Researcher: The target is a bacterial YCII-related domain-containing protein, and the starting design is an 80-residue minibinder.

Target: MHVLLFYEVAPDYLERRAQFRAEHLSLAWEAHARGELLLAGALADPVDGGVLLFRGDSPVVAERFAHADPYVRNGLVTRWRVRPWTTVVGDDATSPVRPGARQGGEPLRSGA

Starting design: SEEELAAALGKVSPAEVRRRFPEYVEMLKRLGREAKIDEEEFLSARRFALKYARQGVDVDEESVRDLILAAQQKRAAAKQ

In silico complex, binder last:
Amino acid sequence: MHVLLFYEVAPDYLERRAQFRAEHLSLAWEAHARGELLLAGALADPVDGGVLLFRGDSPVVAERFAHADPYVRNGLVTRWRVRPWTTVVGDDATSPVRPGARQGGEPLRSGA
Amino acid sequence: SEEELAAALGKVSPAEVRRRFPEYVEMLKRLGREAKIDEEEFLSARRFALKYARQGVDVDEESVRDLILAAQQKRAAAKQ
Repeated sequence: MHVLLFYEVAPDYLERRAQFRAEHLSLAWEAHARGELLLAGALADPVDGGVLLFRGDSPVVAERFAHADPYVRNGLVTRWRVRPWTTVVGDDATSPVRPGARQGGEPLRSGA
Repeated sequence: SEEELAAALGKVSPAEVRRRFPEYVEMLKRLGREAKIDEEEFLSARRFALKYARQGVDVDEESVRDLILAAQQKRAAAKQ
């Protein structure tokens, strides 16, 4: 399944992240190498949040990352939340749906 | 003083601060001109660059851009 992790950041995030960025990126690239983290980045215009896309069997993979993240542990992230995300379009979609793939209007289900 | 206490706790020496700070200031001047920051924004970003030099934090161009953006965002918020 795909899982989104949303970060809300402190007003001083940009001023403070230089101290923790190396450890944060090491954690993220390790998770990427394990196949858990697919994409991560900061929101822009303004820079006031982050979004991380995970792949795993449950939301736990994202929750574990947030609990370990120096950005969270040091208060650069003030709130985080995790949401499952049903992906239906793209080469990496976990529940791909093509136009006209079904009769009767229900989406295709993986492993059904 | 805070500087003497930092030295006693094994923080970066005054000589290393003098070495690193000009590098950060030159990056800040160049990137600040590109971003067209004003004097208050420059002084705000420079304060953080000095803080990081004293702490031994290695501040690259991306981190200096972060300091500039932070100063700009604070000025924009203060005008609301």

How does it sit?

Modeller: It has no reliable placement on the target. All structures and outcomes here are computed, not measured. Each variant changes the binder and is compared with the template, the best design so far.

Researcher: Do phenylalanine 48 to valine and alanine 70 to serine leave binding unchanged?

Modeller: Yes, predicted binding is about the same, so the template stays. A pose does emerge: Val48 in helix 3 rests against target Glu15, while Ser70 in helix 4 meets target Leu14 and hydrogen-bonds to Glu15, as alanine's side chain cannot.

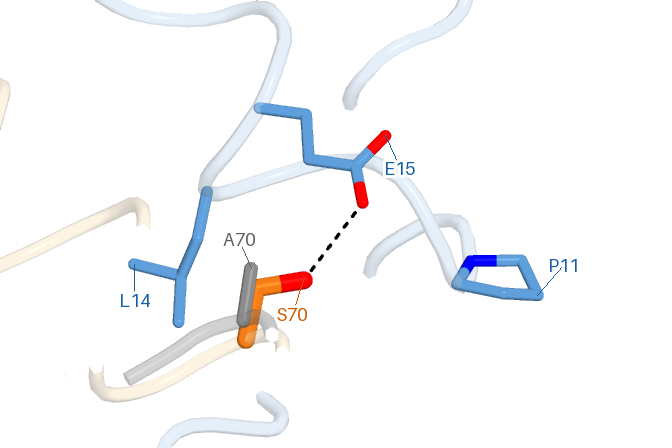
Alanine 70 to serine near target Pro11, Leu14 and Glu15, with old side chains gray, new ones orange and target residues blue. These views use one predicted model apiece and draw its polar contacts as dashes; a bond that most other predictions lack is treated as absent in the text.

Researcher: Is the variant with leucine 67 to phenylalanine and alanine 70 to serine worse than the template?

Modeller: Yes, it is predicted to be worse. Both changes lie in helix 4, but without a dependable pose, contacts cannot explain why.

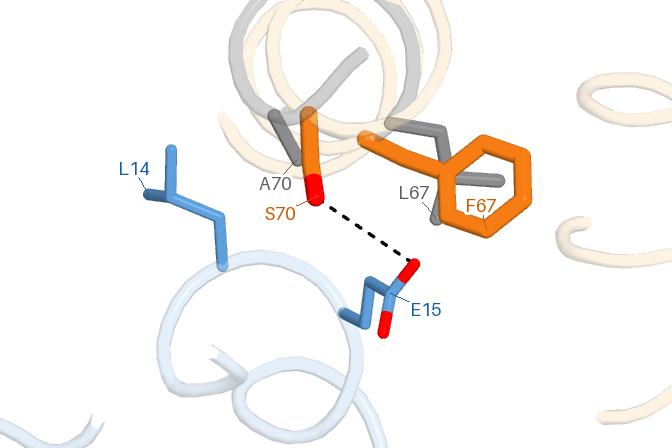
Leucine 67 to phenylalanine and alanine 70 to serine near target Leu14 and Glu15.

Researcher: What would you expect from valine 59 to leucine, serine 63 to aspartate and alanine 70 to serine?

Modeller: Expect weaker binding. Lengthening loop residue 59 and adding charge and a hydroxyl to helix 4 leaves the placement unresolved.

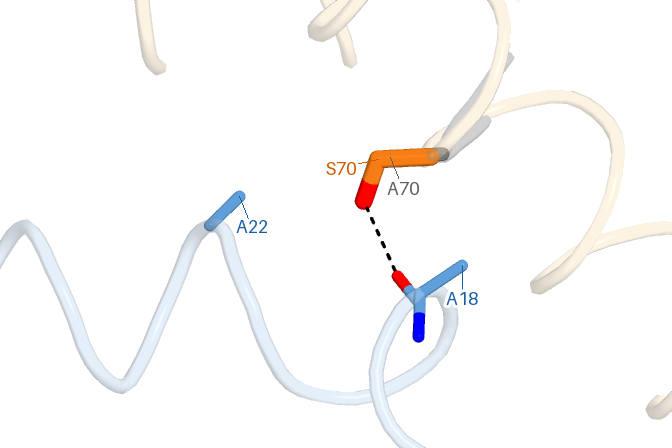
Alanine 70 to serine, overlaid near target Ala18 and Ala22.

Researcher: How would valine 59 to leucine, leucine 67 to phenylalanine and alanine 70 to serine affect engagement?

Modeller: They strengthen predicted engagement, giving a new template. Phe67 lies against target Glu15, and Ser70 hydrogen-bonds to that glutamate while packing against it and target Leu14. Leu59 only grazes target Ala18, yet the other two changes lost without it, so it may help position helix 4.

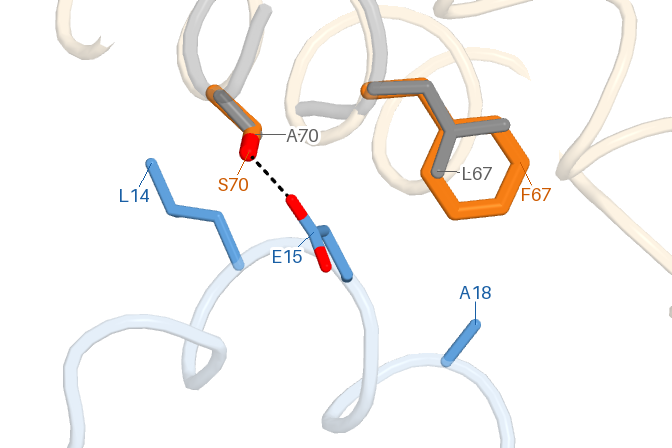
Leucine 67 to phenylalanine and alanine 70 to serine near target Leu14, Glu15 and Ala18.

Researcher: Is binding worse or better with leucine 9 to serine and proline 22 to serine?

Modeller: Better, in the prediction, and both carry forward. These positions, in helices 1 and 2, make no lasting target contact before or after, so contacts don't explain the gain.

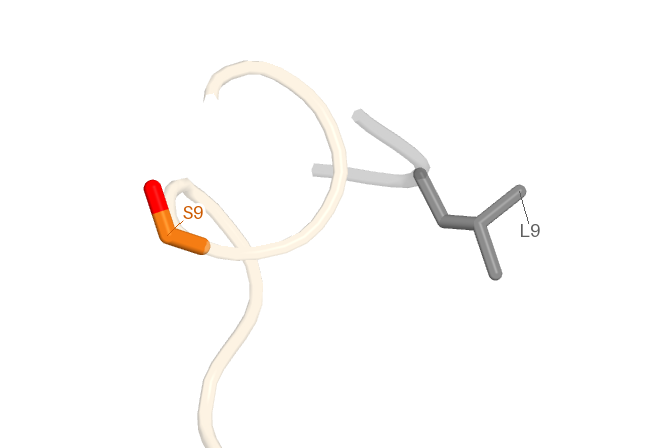
Leucine 9 to serine in overlay, with no target residue nearby.

Researcher: Do glutamine 55 to asparagine and glutamine 73 to isoleucine leave binding unchanged?

Modeller: No, predicted binding drops sharply and the pose becomes uncertain. Gln55 in helix 3 only brushed target Gln19, but Gln73 in helix 4 lay against the target's Pro46 and Val47 loop and hydrogen-bonded to the Val47 backbone. Isoleucine cannot make that bond, a plausible cost.

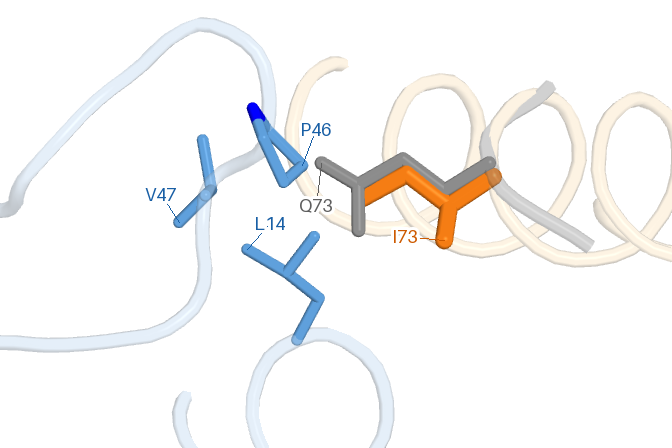
Glutamine 73 to isoleucine, overlaid near target Leu14, Pro46 and Val47.

Researcher: Is the variant with leucine 59 to arginine, phenylalanine 67 to leucine and lysine 74 to glutamate worse than the template?

Modeller: Yes, far worse by prediction, with no settled pose. Lys74 in helix 4 formed a salt bridge with target Glu15, which a glutamate would probably repel. The ring against Glu15 and the leucine near target Ala18 go too, so blame cannot be apportioned.

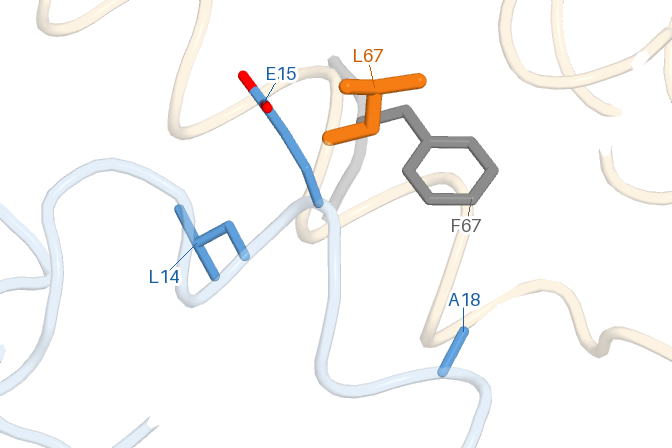
Phenylalanine 67 to leucine, overlaid near target Leu14, Glu15 and Ala18.

Researcher: What would you expect from phenylalanine 48 to lysine and serine 70 to isoleucine?

Modeller: Weaker binding, likely. Lys48 just skims target Glu15, where phenylalanine packed. Ile70 still meets target Leu14 and Glu15 but lacks serine's hydrogen bond. Binder Tyr52 and Asp60 gain contact with target Ala18 and Arg21, respectively. However, the binder's Asp66 loses its salt bridge to Arg21, Phe67 leaves Glu15, and Gln73 leaves target Pro46.

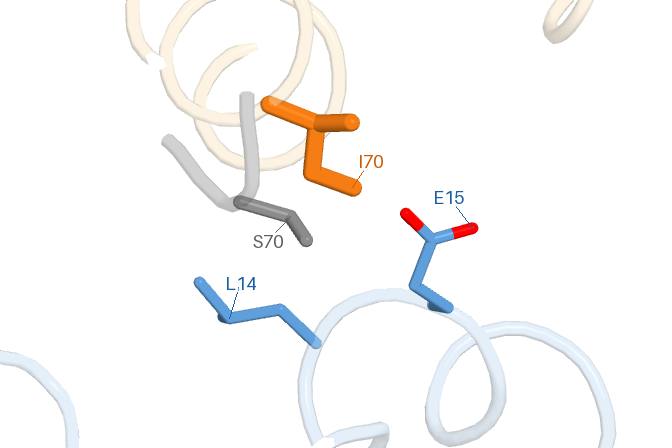
Serine 70 to isoleucine near target Leu14 and Glu15.

Researcher: How would lysine 11 to glycine and phenylalanine 21 to leucine affect engagement?

Modeller: They greatly weaken predicted engagement, and the placement turns unreliable. Neither loop residue Lys11 nor Phe21 in helix 2 consistently touched the target. A floppier loop or smaller hydrophobic side chain might unsettle the binder's fold, but contacts give no answer.

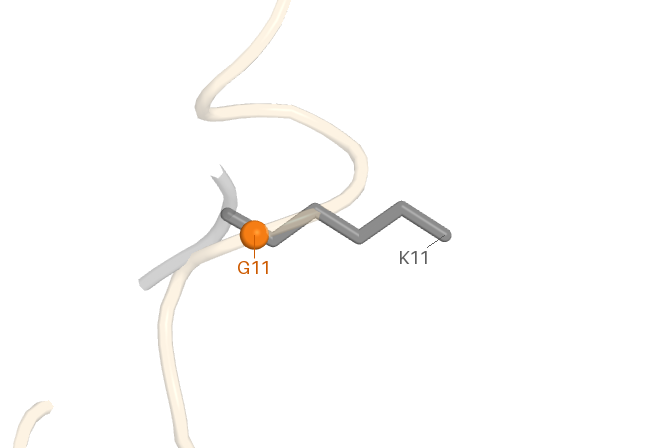
Lysine 11 to glycine in overlay, with no target residue nearby.

Researcher: Is binding worse or better with phenylalanine 48 to asparagine and glutamine 73 to tyrosine?

Modeller: Worse, as modelled. Asn48 keeps the packing against target Glu15. Tyr73 touches target Leu14 and Pro46 but gives up Val47 and its backbone hydrogen bond, again suggesting that glutamine suits this loop.

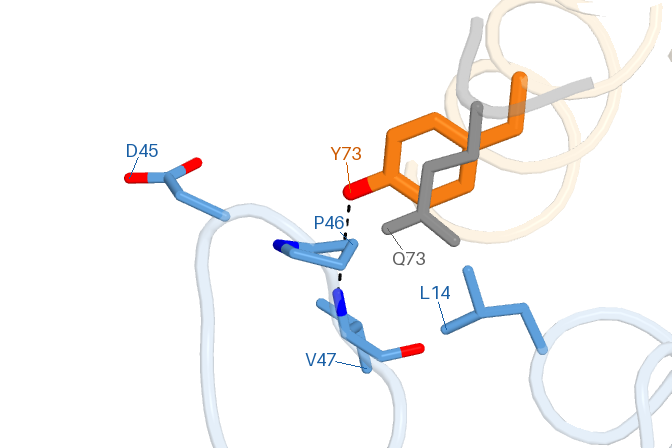
Glutamine 73 to tyrosine near target Leu14, Asp45, Pro46 and Val47.

Researcher: Do phenylalanine 48 to lysine and aspartate 66 to methionine leave binding unchanged?

Modeller: No, computed binding falls steeply, with no trustworthy pose. Asp66 in helix 4 touched target Leu14 and formed salt bridges with target Arg17 and Arg21, which neutral methionine cannot replace. Losing Phe48's packing on target Glu15 may also contribute.

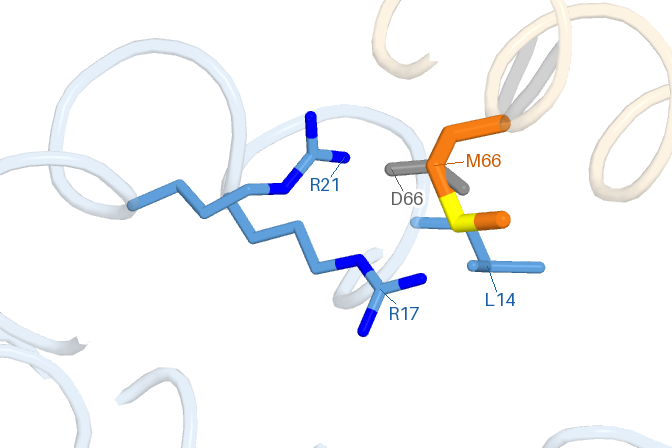
Aspartate 66 to methionine, overlaid near target Leu14, Arg17 and Arg21.

Researcher: Is the variant with phenylalanine 48 to valine and serine 63 to aspartate worse than the template?

Modeller: No, it is predicted to be far better and becomes the template. Val48 preserves the packing on target Glu15. Ser63 hydrogen-bonded to target Arg21, whereas Asp63 forms a salt bridge with it and packs against target Ala18. Binder Asp66 releases Arg21 but keeps Arg17, and binder Tyr52 gains Ala18. Giving each arginine its own acid may help, though neither change is tested alone, and both appeared earlier in variants that brought no gain.

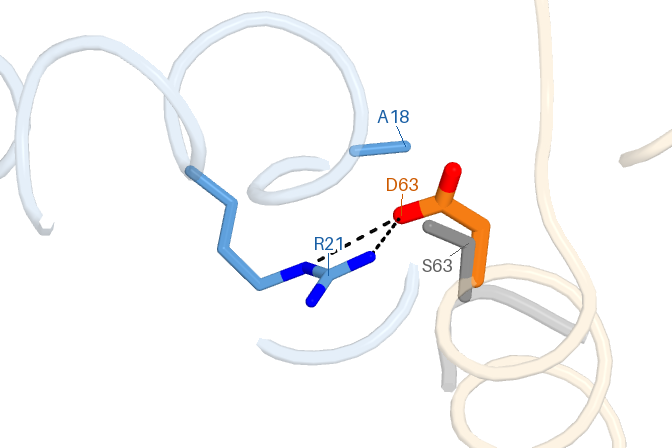
Serine 63 to aspartate near target Ala18 and Arg21.

Researcher: What would you expect from aspartate 66 to isoleucine, phenylalanine 67 to tyrosine and lysine 74 to leucine?

Modeller: Expect much weaker binding, with no clear pose. Hydrophobic replacements remove the salt bridges to target Arg17 and Glu15, probably a heavy cost. The added hydroxyl at 67, whose ring lay on target Glu15 and Ala18, cannot be judged separately.

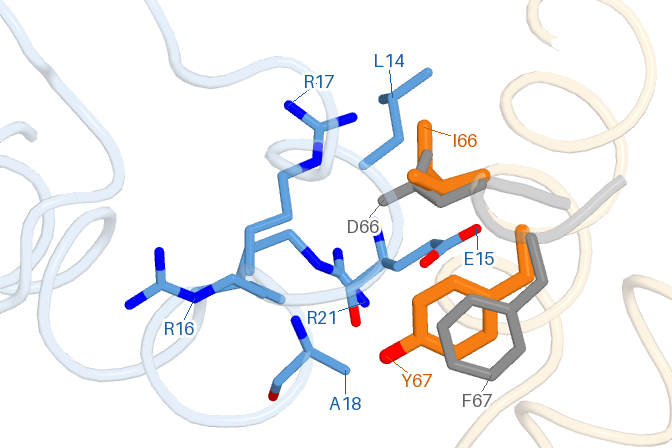
Aspartate 66 to isoleucine and phenylalanine 67 to tyrosine, overlaid near target Leu14, Glu15, Arg17, Ala18 and Arg21.

Researcher: How would tyrosine 52 to lysine and aspartate 63 to glutamine affect engagement?

Modeller: Predicted engagement weakens greatly, leaving the placement in doubt. Tyr52 in helix 3 covered target Glu15 and Ala18 and hydrogen-bonded to the Glu15 backbone. Lysine lacks its ring, and glutamine lacks the charge that paired with target Arg21. Either could matter.

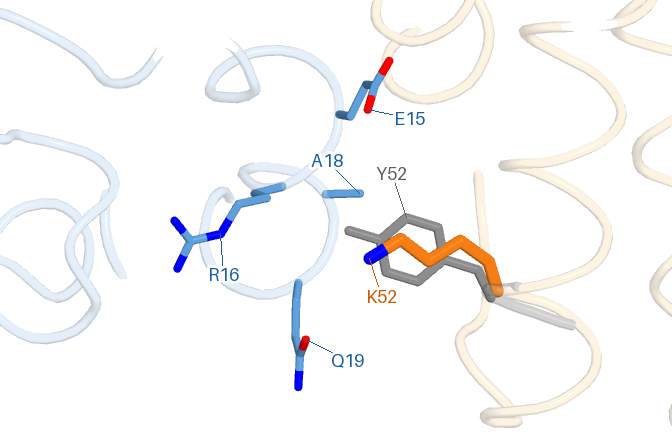
Tyrosine 52 to lysine, overlaid near target Glu15, Arg16, Ala18 and Gln19.

Researcher: Is binding worse or better with tyrosine 52 to methionine, glutamate 62 to aspartate and aspartate 66 to tyrosine?

Modeller: Far worse, in the prediction. Met52 touches target Gln19 instead of Glu15 and Ala18, losing the backbone bond. Tyr66 packs against target Leu14 and Arg17 without a salt bridge. In helix 4, Asp62 bridges to target Arg21, which glutamate only grazed, and binder Val57 reaches Ala18, but these gains apparently cannot compensate.

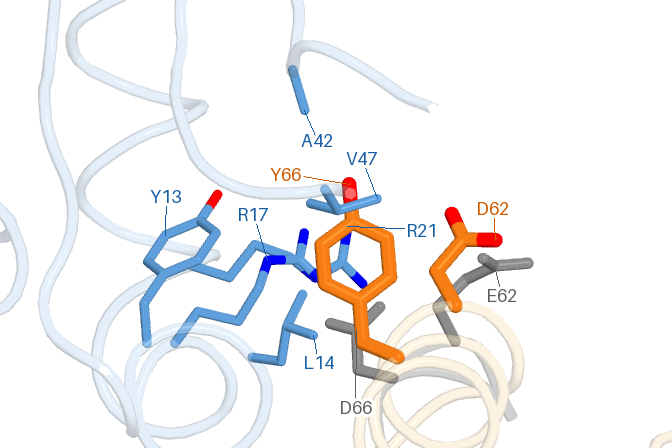
Glutamate 62 to aspartate and aspartate 66 to tyrosine near target Leu14, Arg17 and Arg21.

Researcher: Do phenylalanine 67 to isoleucine and serine 70 to valine leave binding unchanged?

Modeller: No, predicted binding goes down a long way. Ile67 loses the ring's hold on target Glu15 and Ala18. Val70 still packs on target Leu14 and Glu15, without the hydrogen bond. Binder Glu62 settles against target Arg21, but binder Val48 leaves Glu15, and binder Gln73 loses target Pro46 and its bond to target Val47, suggesting a wider shift.

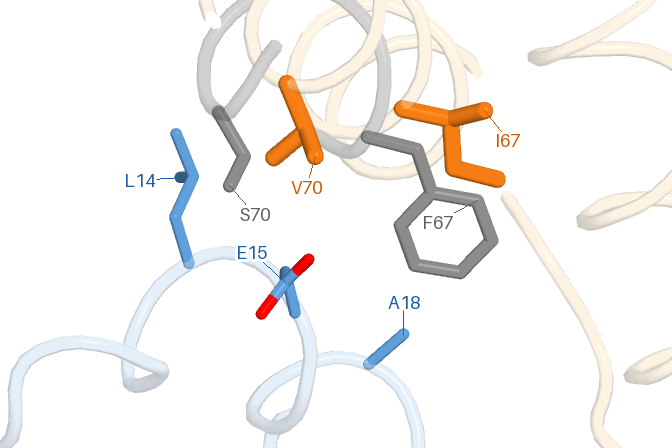
Phenylalanine 67 to isoleucine and serine 70 to valine near target Leu14, Glu15 and Ala18.

Researcher: Which design comes out best?

Modeller: The template carrying Ser9, Ser22, Val48, Leu59, Asp63, Phe67 and Ser70. It is predicted to bind far better than the start, with a confidently modelled interface.

Final design: SEEELAAASGKVSPAEVRRRFSEYVEMLKRLGREAKIDEEEFLSARRVALKYARQGVDLDEEDVRDFILSAQQKRAAAKQ

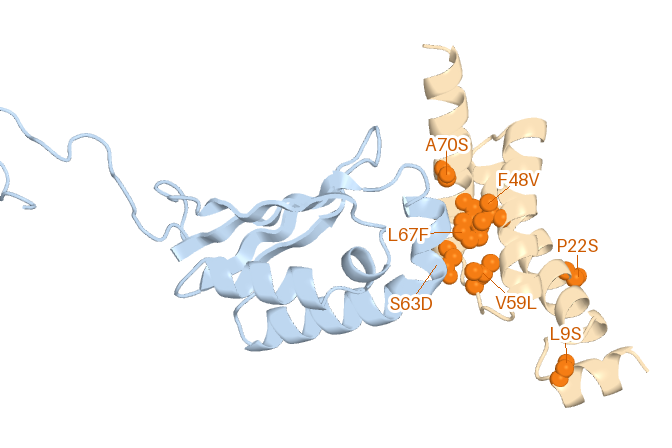
The final complex, with the target pale blue, the binder pale orange and side chains that differ from the start as orange spheres.

Researcher: What does this target want from a binder?

Modeller: The predictions favor surrounding target Glu15 with packing from binder Val48, Tyr52 and Phe67, hydrogen bonds from Tyr52 and the small Ser70, and a positive charge from Lys74. The two rings also cover target Ala18. They favor acids facing the target's arginines, with binder Asp60 and Asp63 at Arg21 and Asp66 at Arg17. Binder Asp66, Leu69 and Ser70 pack on target Leu14, while Gln73 supplies an amide for the target's Val47 backbone.

The predictions disfavor neutralizing Asp63 or Asp66, removing Lys74's positive charge, losing the rings at 52 or 67, and putting branched hydrophobic side chains at 70 or 73. Because changes come in groups, each preference is an inference.